# Fitting a nanobody to a helix and its neighbouring loops

A tryptophan sits near the end of a helix in our target, a nucleotidyltransferase domain-containing protein from a Gammaproteobacteria bacterium. A histidine and several arginines precede it, and a largely nonpolar loop follows.

Target sequence: MLGDAAMTKAMLDTMEERTANRETVDAATVRIMDAFVERLGKADLPEVQRVLLYGSRARGNWHEESDVDIAVVFRGEAPRAFPFGLLRRLSRIAHEAMWATGCAIYPSAKPVFEAQIKEPSTAGNAAFFESLATEGIEWTPRNG

Starting nanobody: EVQLVESGGGLVQAGGSLRLSCVASGISISNDGLAWYRQPPGNERDWVATIRDDRTLYADSVKGRFTVSRDNAKNTLYLQMNSLEPEDTATYYCWDFDRDIWGQGTLVTVSS

Modelled complex:
């Protein structure tokens, strides 16, 4: 496992490559991710560090009805109890984005925390956070 | 005063069926967007299905097995679950996303 500085550099290098490869992500996913990120930026939430696309839409093995899998990365440590309030707010934003883009594909958003990505081996579902670190595509605003 | 109440959960064998109900009181859900979510033990709450107007949408994992519907006269949202698998074990919640009102959940346990 990479240390904090090394993991941050590896993640940045991966994200720059994947951001540059945005054109390999299908048009429906682009529309949904843009709609989601736009609404996320207006929501009353704790500070979001980054937004990651993962799953089949990120890997390129999606089908037309595949969900758009989204990890919303918040600063700090994961609370011991699952952060239900964050999930509820992300779910509302996800449904708003789904309706705005034609109600055909669901943007499935999950709250994750920066510490879980930095040290996946200490998380309860380490394999998930390791895969997120390796296959996640950071979604930056188009004008950002 | 305003609430959504789920019912119909229980223990069922793999391959079986259950029908969940979500009865609204204090509001009319006839023009609202409604969804089912589920939370497996020890995991995150995940989206299952959405209905609004004449459109329905399903998560990949339940498509073809689950059917969401509503009866506006009874102010009730339904989830028909067929061909149940152990992975469907979860507490199921209904959600009126236009009003941001959640139910309390009903537990579904699918035994192998």
């Amino acid at each position: 496992m990479l240390g904090d500085a090394a993991m941050t550099k590896a993640m940045l290098d991966t994200m720059e490559e994947r951001t540059a490869n945005r054109e390999t992500v299908d048009a429906a996913t682009v529309r949904i991710m843009d709609a989601f990120v736009e609404r996320l930026g207006k929501a009353d939430l704790p500070e979001v560090q980054r937004v990651l696309l993962y799953g089949s839409r990120a890997r390129g093995n999606w089908h037309e009805e595949s969900d758009v899998d989204i990890a919303v990365v918040f600063r700090g440590e994961a609370p011991r109890a699952f952060p239900f309030g964050l999930l509820r707010r992300l779910s509302r934003i996800a449904h708003e984005a789904m309706w705005a883009t034609g109600c055909a594909i669901y943007p499935s958003a999950k709250p994750v925390f920066e510490a879980q990505i930095k040290e996946p081996s200490t998380a309860g579902n380490a394999a998930f956070f390791e895969s997120l670190a390796t296959e996640g595509i950071e979604w930056t605003p188009r004008n950002g | 005063e305003v609430q959504l109440v789920e019912s119909g959960g229980g223990l069922v064998q793999a391959g079986g069926s259950l029908r969940l109900s979500c009865v609204a009181s204090g509001i009319s859900i006839s023009n609202d967007g409604l969804a089912w979510y589920r939370q497996p033990p020890g995991n995150e709450r995940d989206w299952v299905a959405t209905i609004r107007d004449d459109r329905t949408l399903y998560a990949d994992s339940v498509k073809g097995r689950f059917t969401v519907s509503r009866d506006n006269a009874k102010n009730t949202l339904y989830l028909q679950m067929n061909s149940l698998e152990p992975e469907d074990t979860a507490t199921y919640y209904c959600w009126d996303f236009d009003r941001d009102i959640w139910g309390q959940g009903t537990l579904v346990t699918v035994s192998s």

All structures here are modelled, and effects on binding are computed rather than measured. Numbering is sequential along each chain, not by an antibody scheme. Each design modifies the best one so far, called the parent sequence.

## CDR2 and the end of the helix

Binder T50 lies against target H95 and hydrogen-bonds to it, while binder D100, in CDR3, forms a salt bridge with target R92. What do T50S and D100E do together?

Prediction: The pair is harmful. No reliable pose emerges, so contacts cannot explain why such conservative substitutions fare badly.

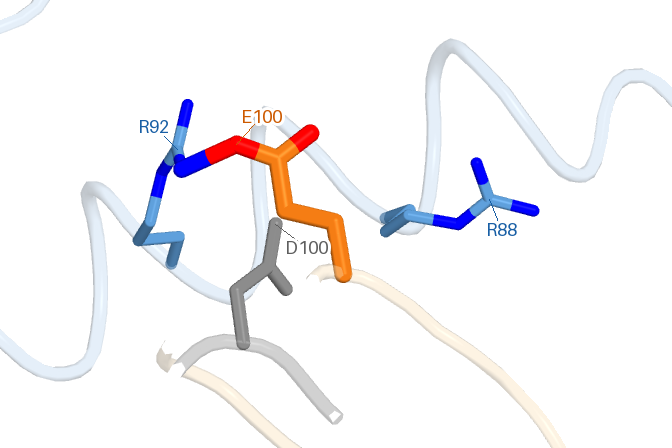
D100E beside target R88 and R92, with the old side chain gray, the new one orange and target residues blue. Here and below, any dashes link polar atoms that lie close in one sampled model; some don't hold up in repeat predictions, and the text doesn't count them.

In CDR2, R52 rests on the target's tryptophan, W99, and R55 hydrogen-bonds to the backbone of target G102 and C103. Binder L57 nestles against target M98, C103, A104 and I105. How does a design with R52D, R55L and L57F fare?

Prediction: These substitutions are harmful, leaving the binder's placement uncertain. Leucine cannot make arginine's side-chain hydrogen bonds, which may matter, but any of the three could be responsible.

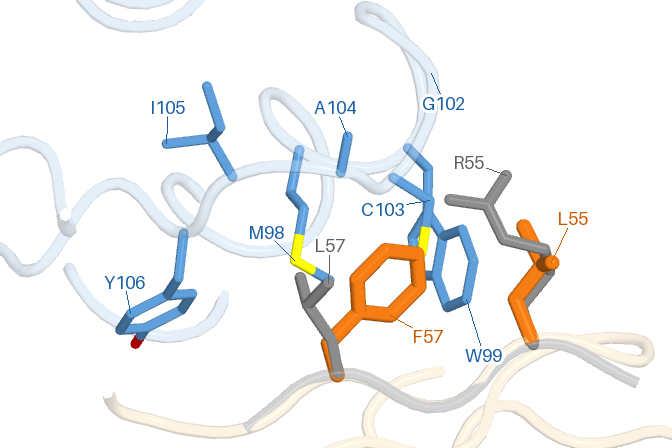
L57F and R55L, overlaid on the parent's pose, near target M98, W99 and G102 to Y106.

Binder F97, in CDR3, touches target H95 and W99, and its backbone hydrogen-bonds to target R92. What if F97Y accompanies L57R, which places a charge by the nonpolar loop?

Prediction: The change is harmless but brings no gain, so the parent sequence stays. R57 contacts target C103 and A104 and hydrogen-bonds to their backbone. Y97 keeps the old contacts and adds a hydrogen bond to target W99, which binder R55 now touches too. New polar bonds may offset the lost contact with target M98 and I105.

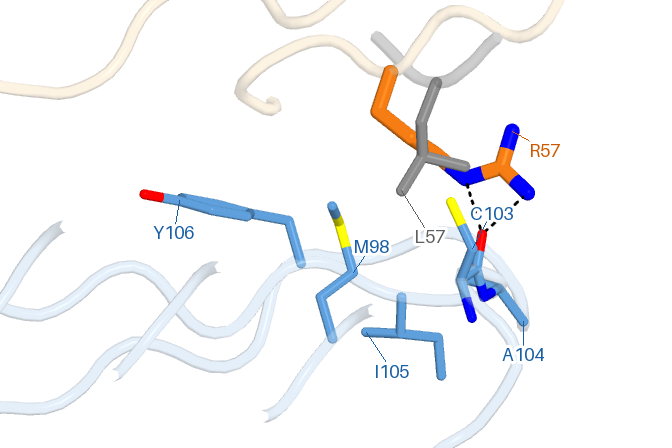
L57R with target M98 and C103 to Y106.

Suppose L57 stays, and only the binder arginines facing target W99, G102 and C103 change. What follows from R52N and R55L?

Prediction: This is harmful, and the complex cannot be modelled with confidence. At least one arginine appears to be useful, perhaps for its reach or hydrogen bonding.

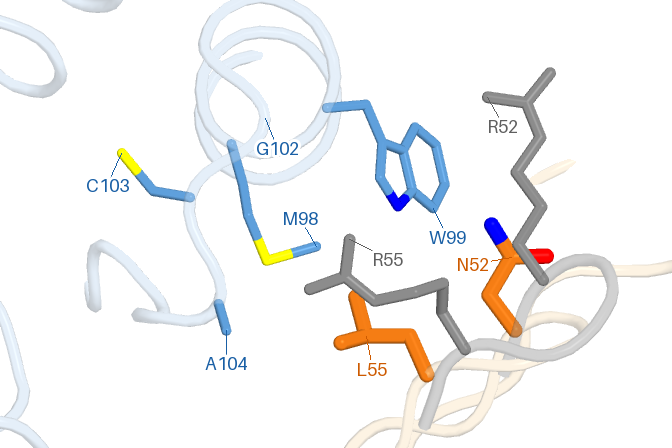
R55L and R52N near target W99, G102 and C103.

## The rim and the target's loops

Binder S30 in CDR1 and R99 in CDR3 have no consistent contact with the target. Do S30K and R99K matter?

Prediction: Together they are harmless, changing little, and are not kept. Neither lysine engages the target steadily, which probably explains the result.

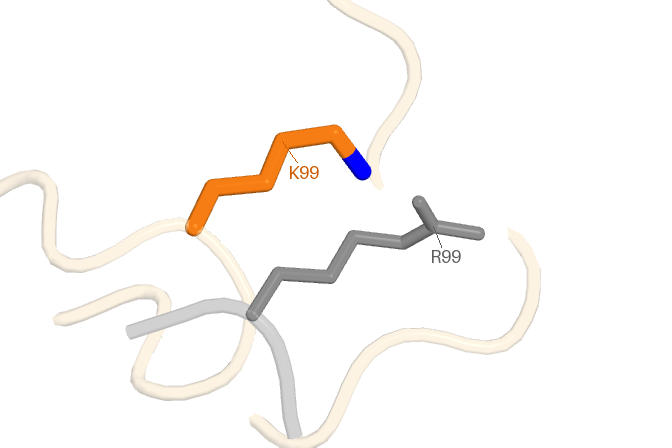
R99K, with no target residue near enough to draw.

Return to binder R52, on target W99, and binder R55, on the backbone of target G102 and C103. What happens with an aromatic ring at one and no side chain at the other, R52F and R55G?

Prediction: The combination is harmful and yields no dependable pose. Phenylalanine could in principle stack on tryptophan, but it does not seem to compensate for removing both arginines.

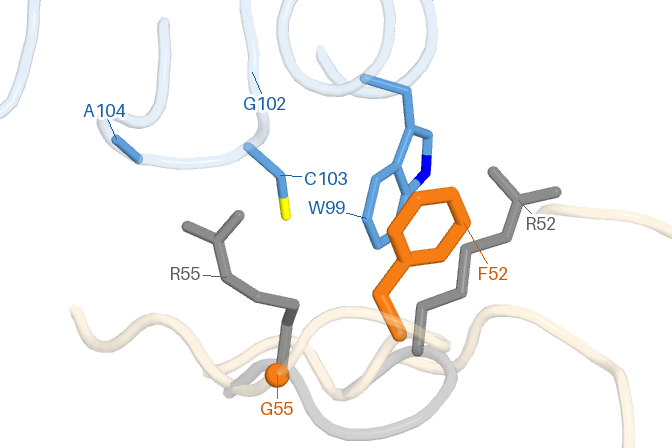
R52F and R55G, overlaid on the parent's pose, near target W99 and G102 to A104.

Binder L57 covers the patch around target M98 and I105, while nearby A59 only grazes target D67. How do L57S and A59W play out?

Prediction: Their effect is harmful, with no clear placement for the binder. Serine may leave the nonpolar patch uncovered, or tryptophan may crowd the area around target D67.

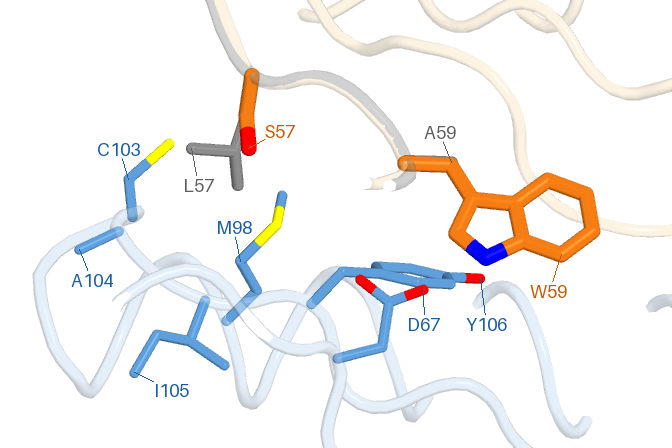
L57S and A59W, overlaid on the parent's pose, with target D67, M98 and C103 to Y106.

Binder R55 and L57 both meet the loop around target C103, and D98 in CDR3 brushes target R92. What about R55K, L57I and D98A?

Prediction: The trio is harmless, about level with the parent sequence, which is retained. K55 touches target C103 without the hydrogen bonds, and I57 trades target C103 for Y106. Similar side chains seem acceptable here, and those bonds look dispensable in this setting.

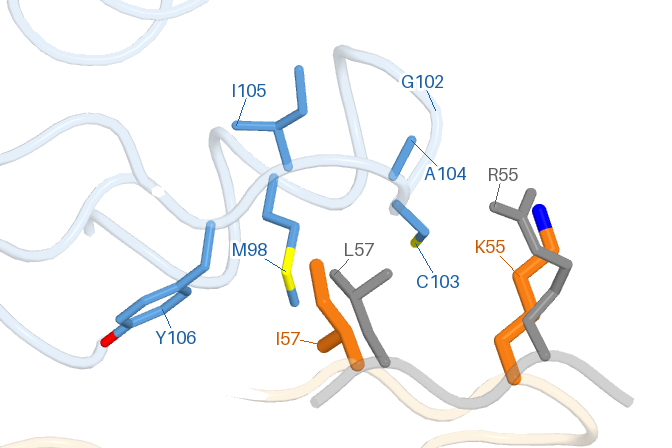
L57I and R55K against target M98 and G102 to Y106.

## Around the target's histidine

Binder T50 hydrogen-bonds to target H95, and binder L57 lies between target M98 and the loop. Where do T50S and L57W lead?

Prediction: This pair is helpful and gives the new parent sequence. S50 keeps the hydrogen bond with less packing. W57 contacts target M98, W99 and A104 and hydrogen-bonds to the backbone of C103. Binder F97 gains contact with target R92 and E96, while binder R55 and W95 stop resting on target C103 and S91, respectively. An indole offers both nonpolar surface and a hydrogen-bond donor, which may suit this spot, though its contribution is not isolated.

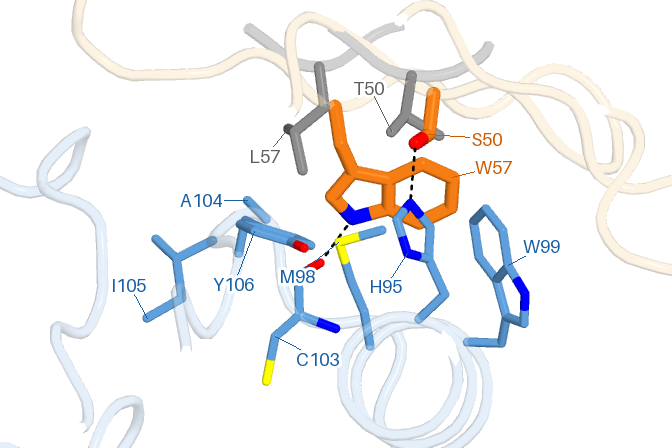
L57W and T50S with target H95, M98, W99 and C103 to Y106.

In CDR1, G33 just reaches target W99, while binder F97 now lies against target R92, H95, E96 and W99. What comes of enlarging both, with G33S and F97W?

Prediction: The result is harmful. The pose shifts, with W97 against target S91, H95 and Y106 and S33 skimming H95. The framework picks up contacts with target F82, L87 and Q116, but hydrogen bonds vanish between binder S50 and target H95, and between binder R55 and target G102. Extra bulk may push the binder out of a better fit.

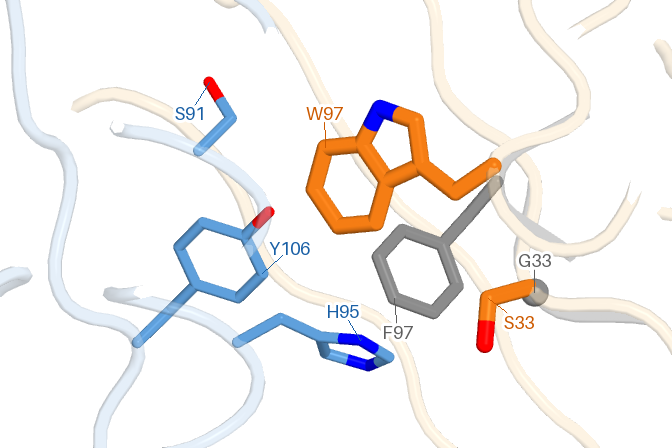
F97W and G33S near target S91, H95 and Y106, with the old binder overlaid on the new pose.

Binder S50 and F97 both meet target H95, one by a hydrogen bond and the other by packing. How does the interface respond to S50K and F97V?

Prediction: The substitutions are strongly harmful, and no trustworthy pose is found. A long, charged lysine may not fit where serine did, although valine could contribute.

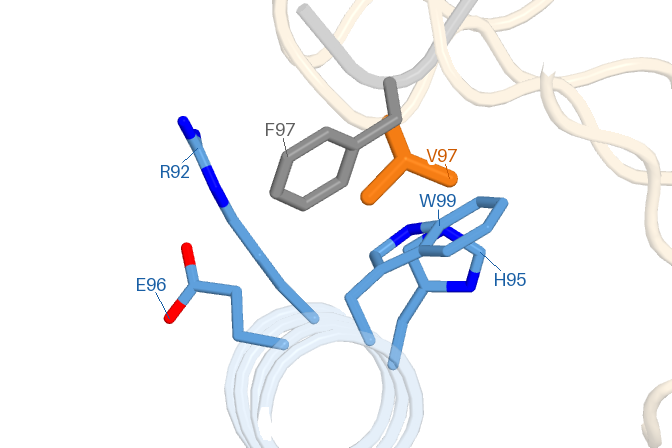
F97V among target R92, H95, E96 and W99.

## CDR3 and the arginine cluster

Binder W57 touches target M98, W99 and A104, binder F97 spans the helix from R92 to W99, and binder D100 pairs with target R88 and R92. What is the effect of W57L, F97T and D100E?

Prediction: The set is helpful, and all three enter the parent sequence. L57 covers target M98 and C103 through Y106, and T97 touches only H95. E100 lies along target R88, R89 and R92, forming salt bridges with the latter two. The backbone of binder D98 gains a hydrogen bond to R92, while binder R55 and D60 lose theirs to target G102 and D67.

Glutamate's longer reach may suit the arginines. Yet T50S and D100E, now both present, are predicted to be harmful in the starting nanobody. The only difference from that design is F97T, so threonine appears to help in this background.

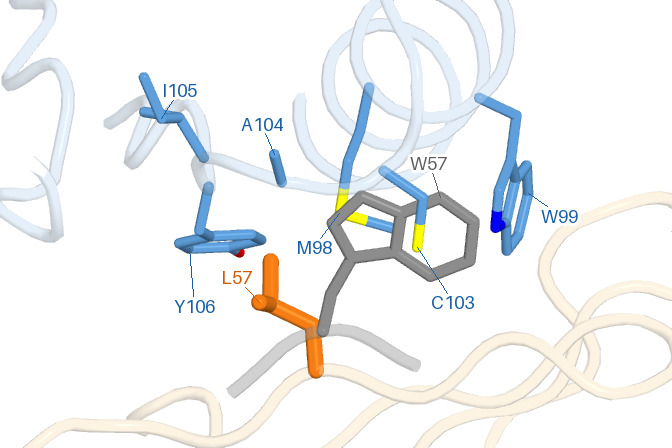
W57L beside target M98, W99 and C103 to Y106.

With binder T97 on target H95 and binder E100 bridging target R89 and R92, what do T97P and E100D bring?

Prediction: They are harmful. P97 still touches target H95 and gains a backbone hydrogen bond to R92, but D100 engages only R88, through a salt bridge and a backbone hydrogen bond. The shorter acid may serve the cluster less well here, or proline may constrain the loop unfavorably.

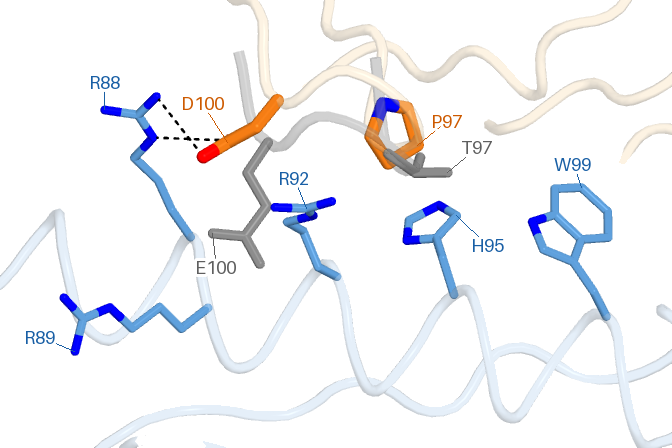
E100D and T97P with target R88, R89, R92, H95 and W99.

Back in CDR2, S50 hydrogen-bonds to target H95, and L57 covers target M98 and the adjoining loop. What would you expect from S50K and L57V?

Prediction: This design is very harmful to modelled binding and has no well-defined pose. Both designs containing K50 fall far behind, which casts suspicion on lysine, though neither tests it alone.

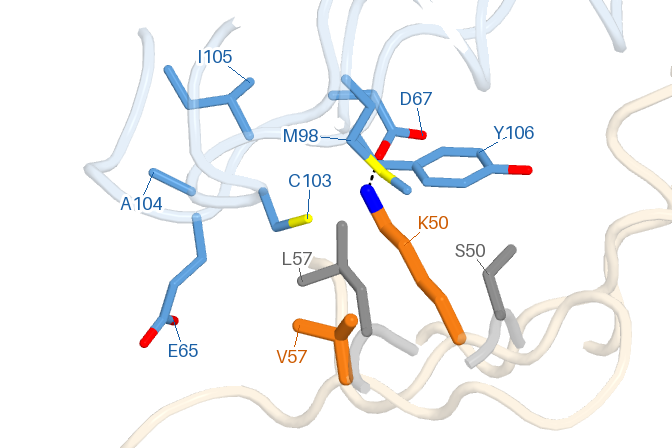
L57V and S50K with target E65, D67, M98 and C103 to Y106.

Binder S28, in CDR1, has no lasting target contact, and binder D98 hydrogen-bonds to target R92 through its backbone. How do S28D and D98P turn out?

Prediction: They are strongly helpful and are carried forward. D28 makes no steady contact, and P98 only brushes target R92. Binder T97 gains contact with R92, while E100 loses contact with target R88. These contacts do not explain so large a gain. Proline might stiffen CDR3 in a useful shape, but the two substitutions cannot be separated.

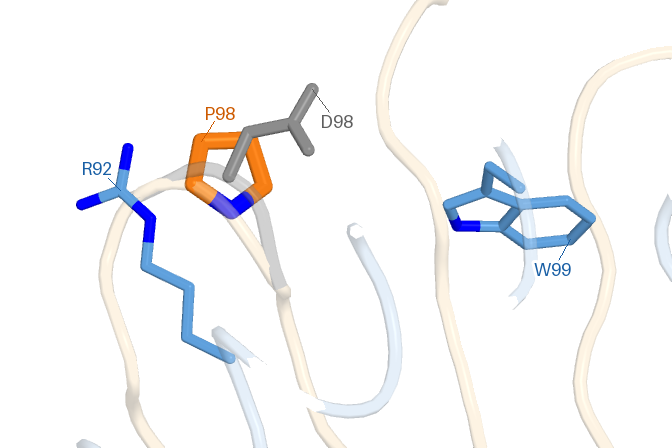
D98P near target R92 and W99.

Binder R55 touches target C103 and again hydrogen-bonds to the backbone of G102. At the base of CDR3, W95 lies across target R88, S91 and R92. What happens with R55Y and W95N?

Prediction: The pair is severely harmful and is dropped. Y55 keeps only the contact with target C103, N95 has no stable partner, and nearby contacts rearrange. Since the design with K55 tolerates losing the hydrogen bonds, removing tryptophan's broad surface is the likelier cause, though tyrosine also removes a charge.

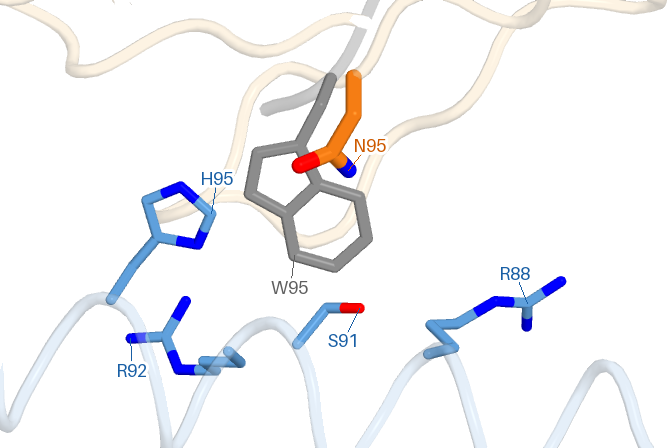
W95N facing target R88, S91, R92 and H95.

## The whole interface

The best design carries S28D, T50S, F97T, D98P and D100E. It is predicted to be far better than the start, with a confidently modelled interface.

Final sequence: EVQLVESGGGLVQAGGSLRLSCVASGIDISNDGLAWYRQPPGNERDWVASIRDDRTLYADSVKGRFTVSRDNAKNTLYLQMNSLEPEDTATYYCWDTPREIWGQGTLVTVSS

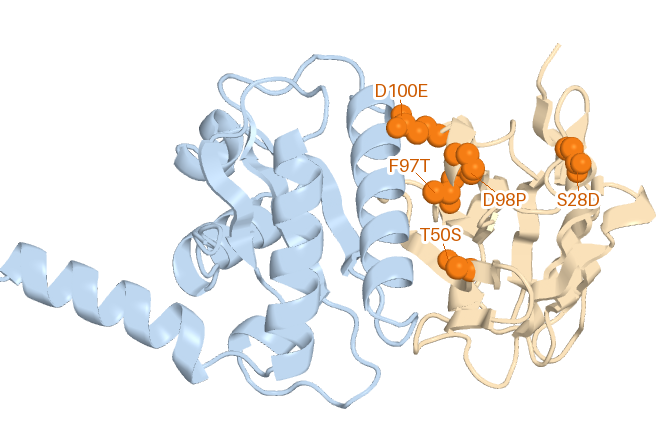
The final complex, with the target pale blue, the binder pale orange and side chains that differ from the start as orange spheres.

Along the target's helix, the predictions favor a broad aromatic at binder position 95 and an acid at 100 facing the arginines, with glutamate doing well alongside threonine at 97. They favor a small hydroxyl side chain at 50 for target H95, and P98 together with D28, for reasons that remain unclear.

Toward the target's loop, they favor arginine at binder position 52 against target W99, a long positive side chain at 55, and a sizeable one such as leucine at 57 to cover target M98 and C103 to Y106. The unchanged framework also contributes, with Y37 and W47 meeting target Y106, and E44 and K63 pairing with target K110 and E65.

The predictions argue against lysine at 50, replacing both CDR2 arginines, small residues at 57 or 95, and added bulk at 33 and 97 together. Each warning comes from combined substitutions, so its weight depends on the surrounding sequence.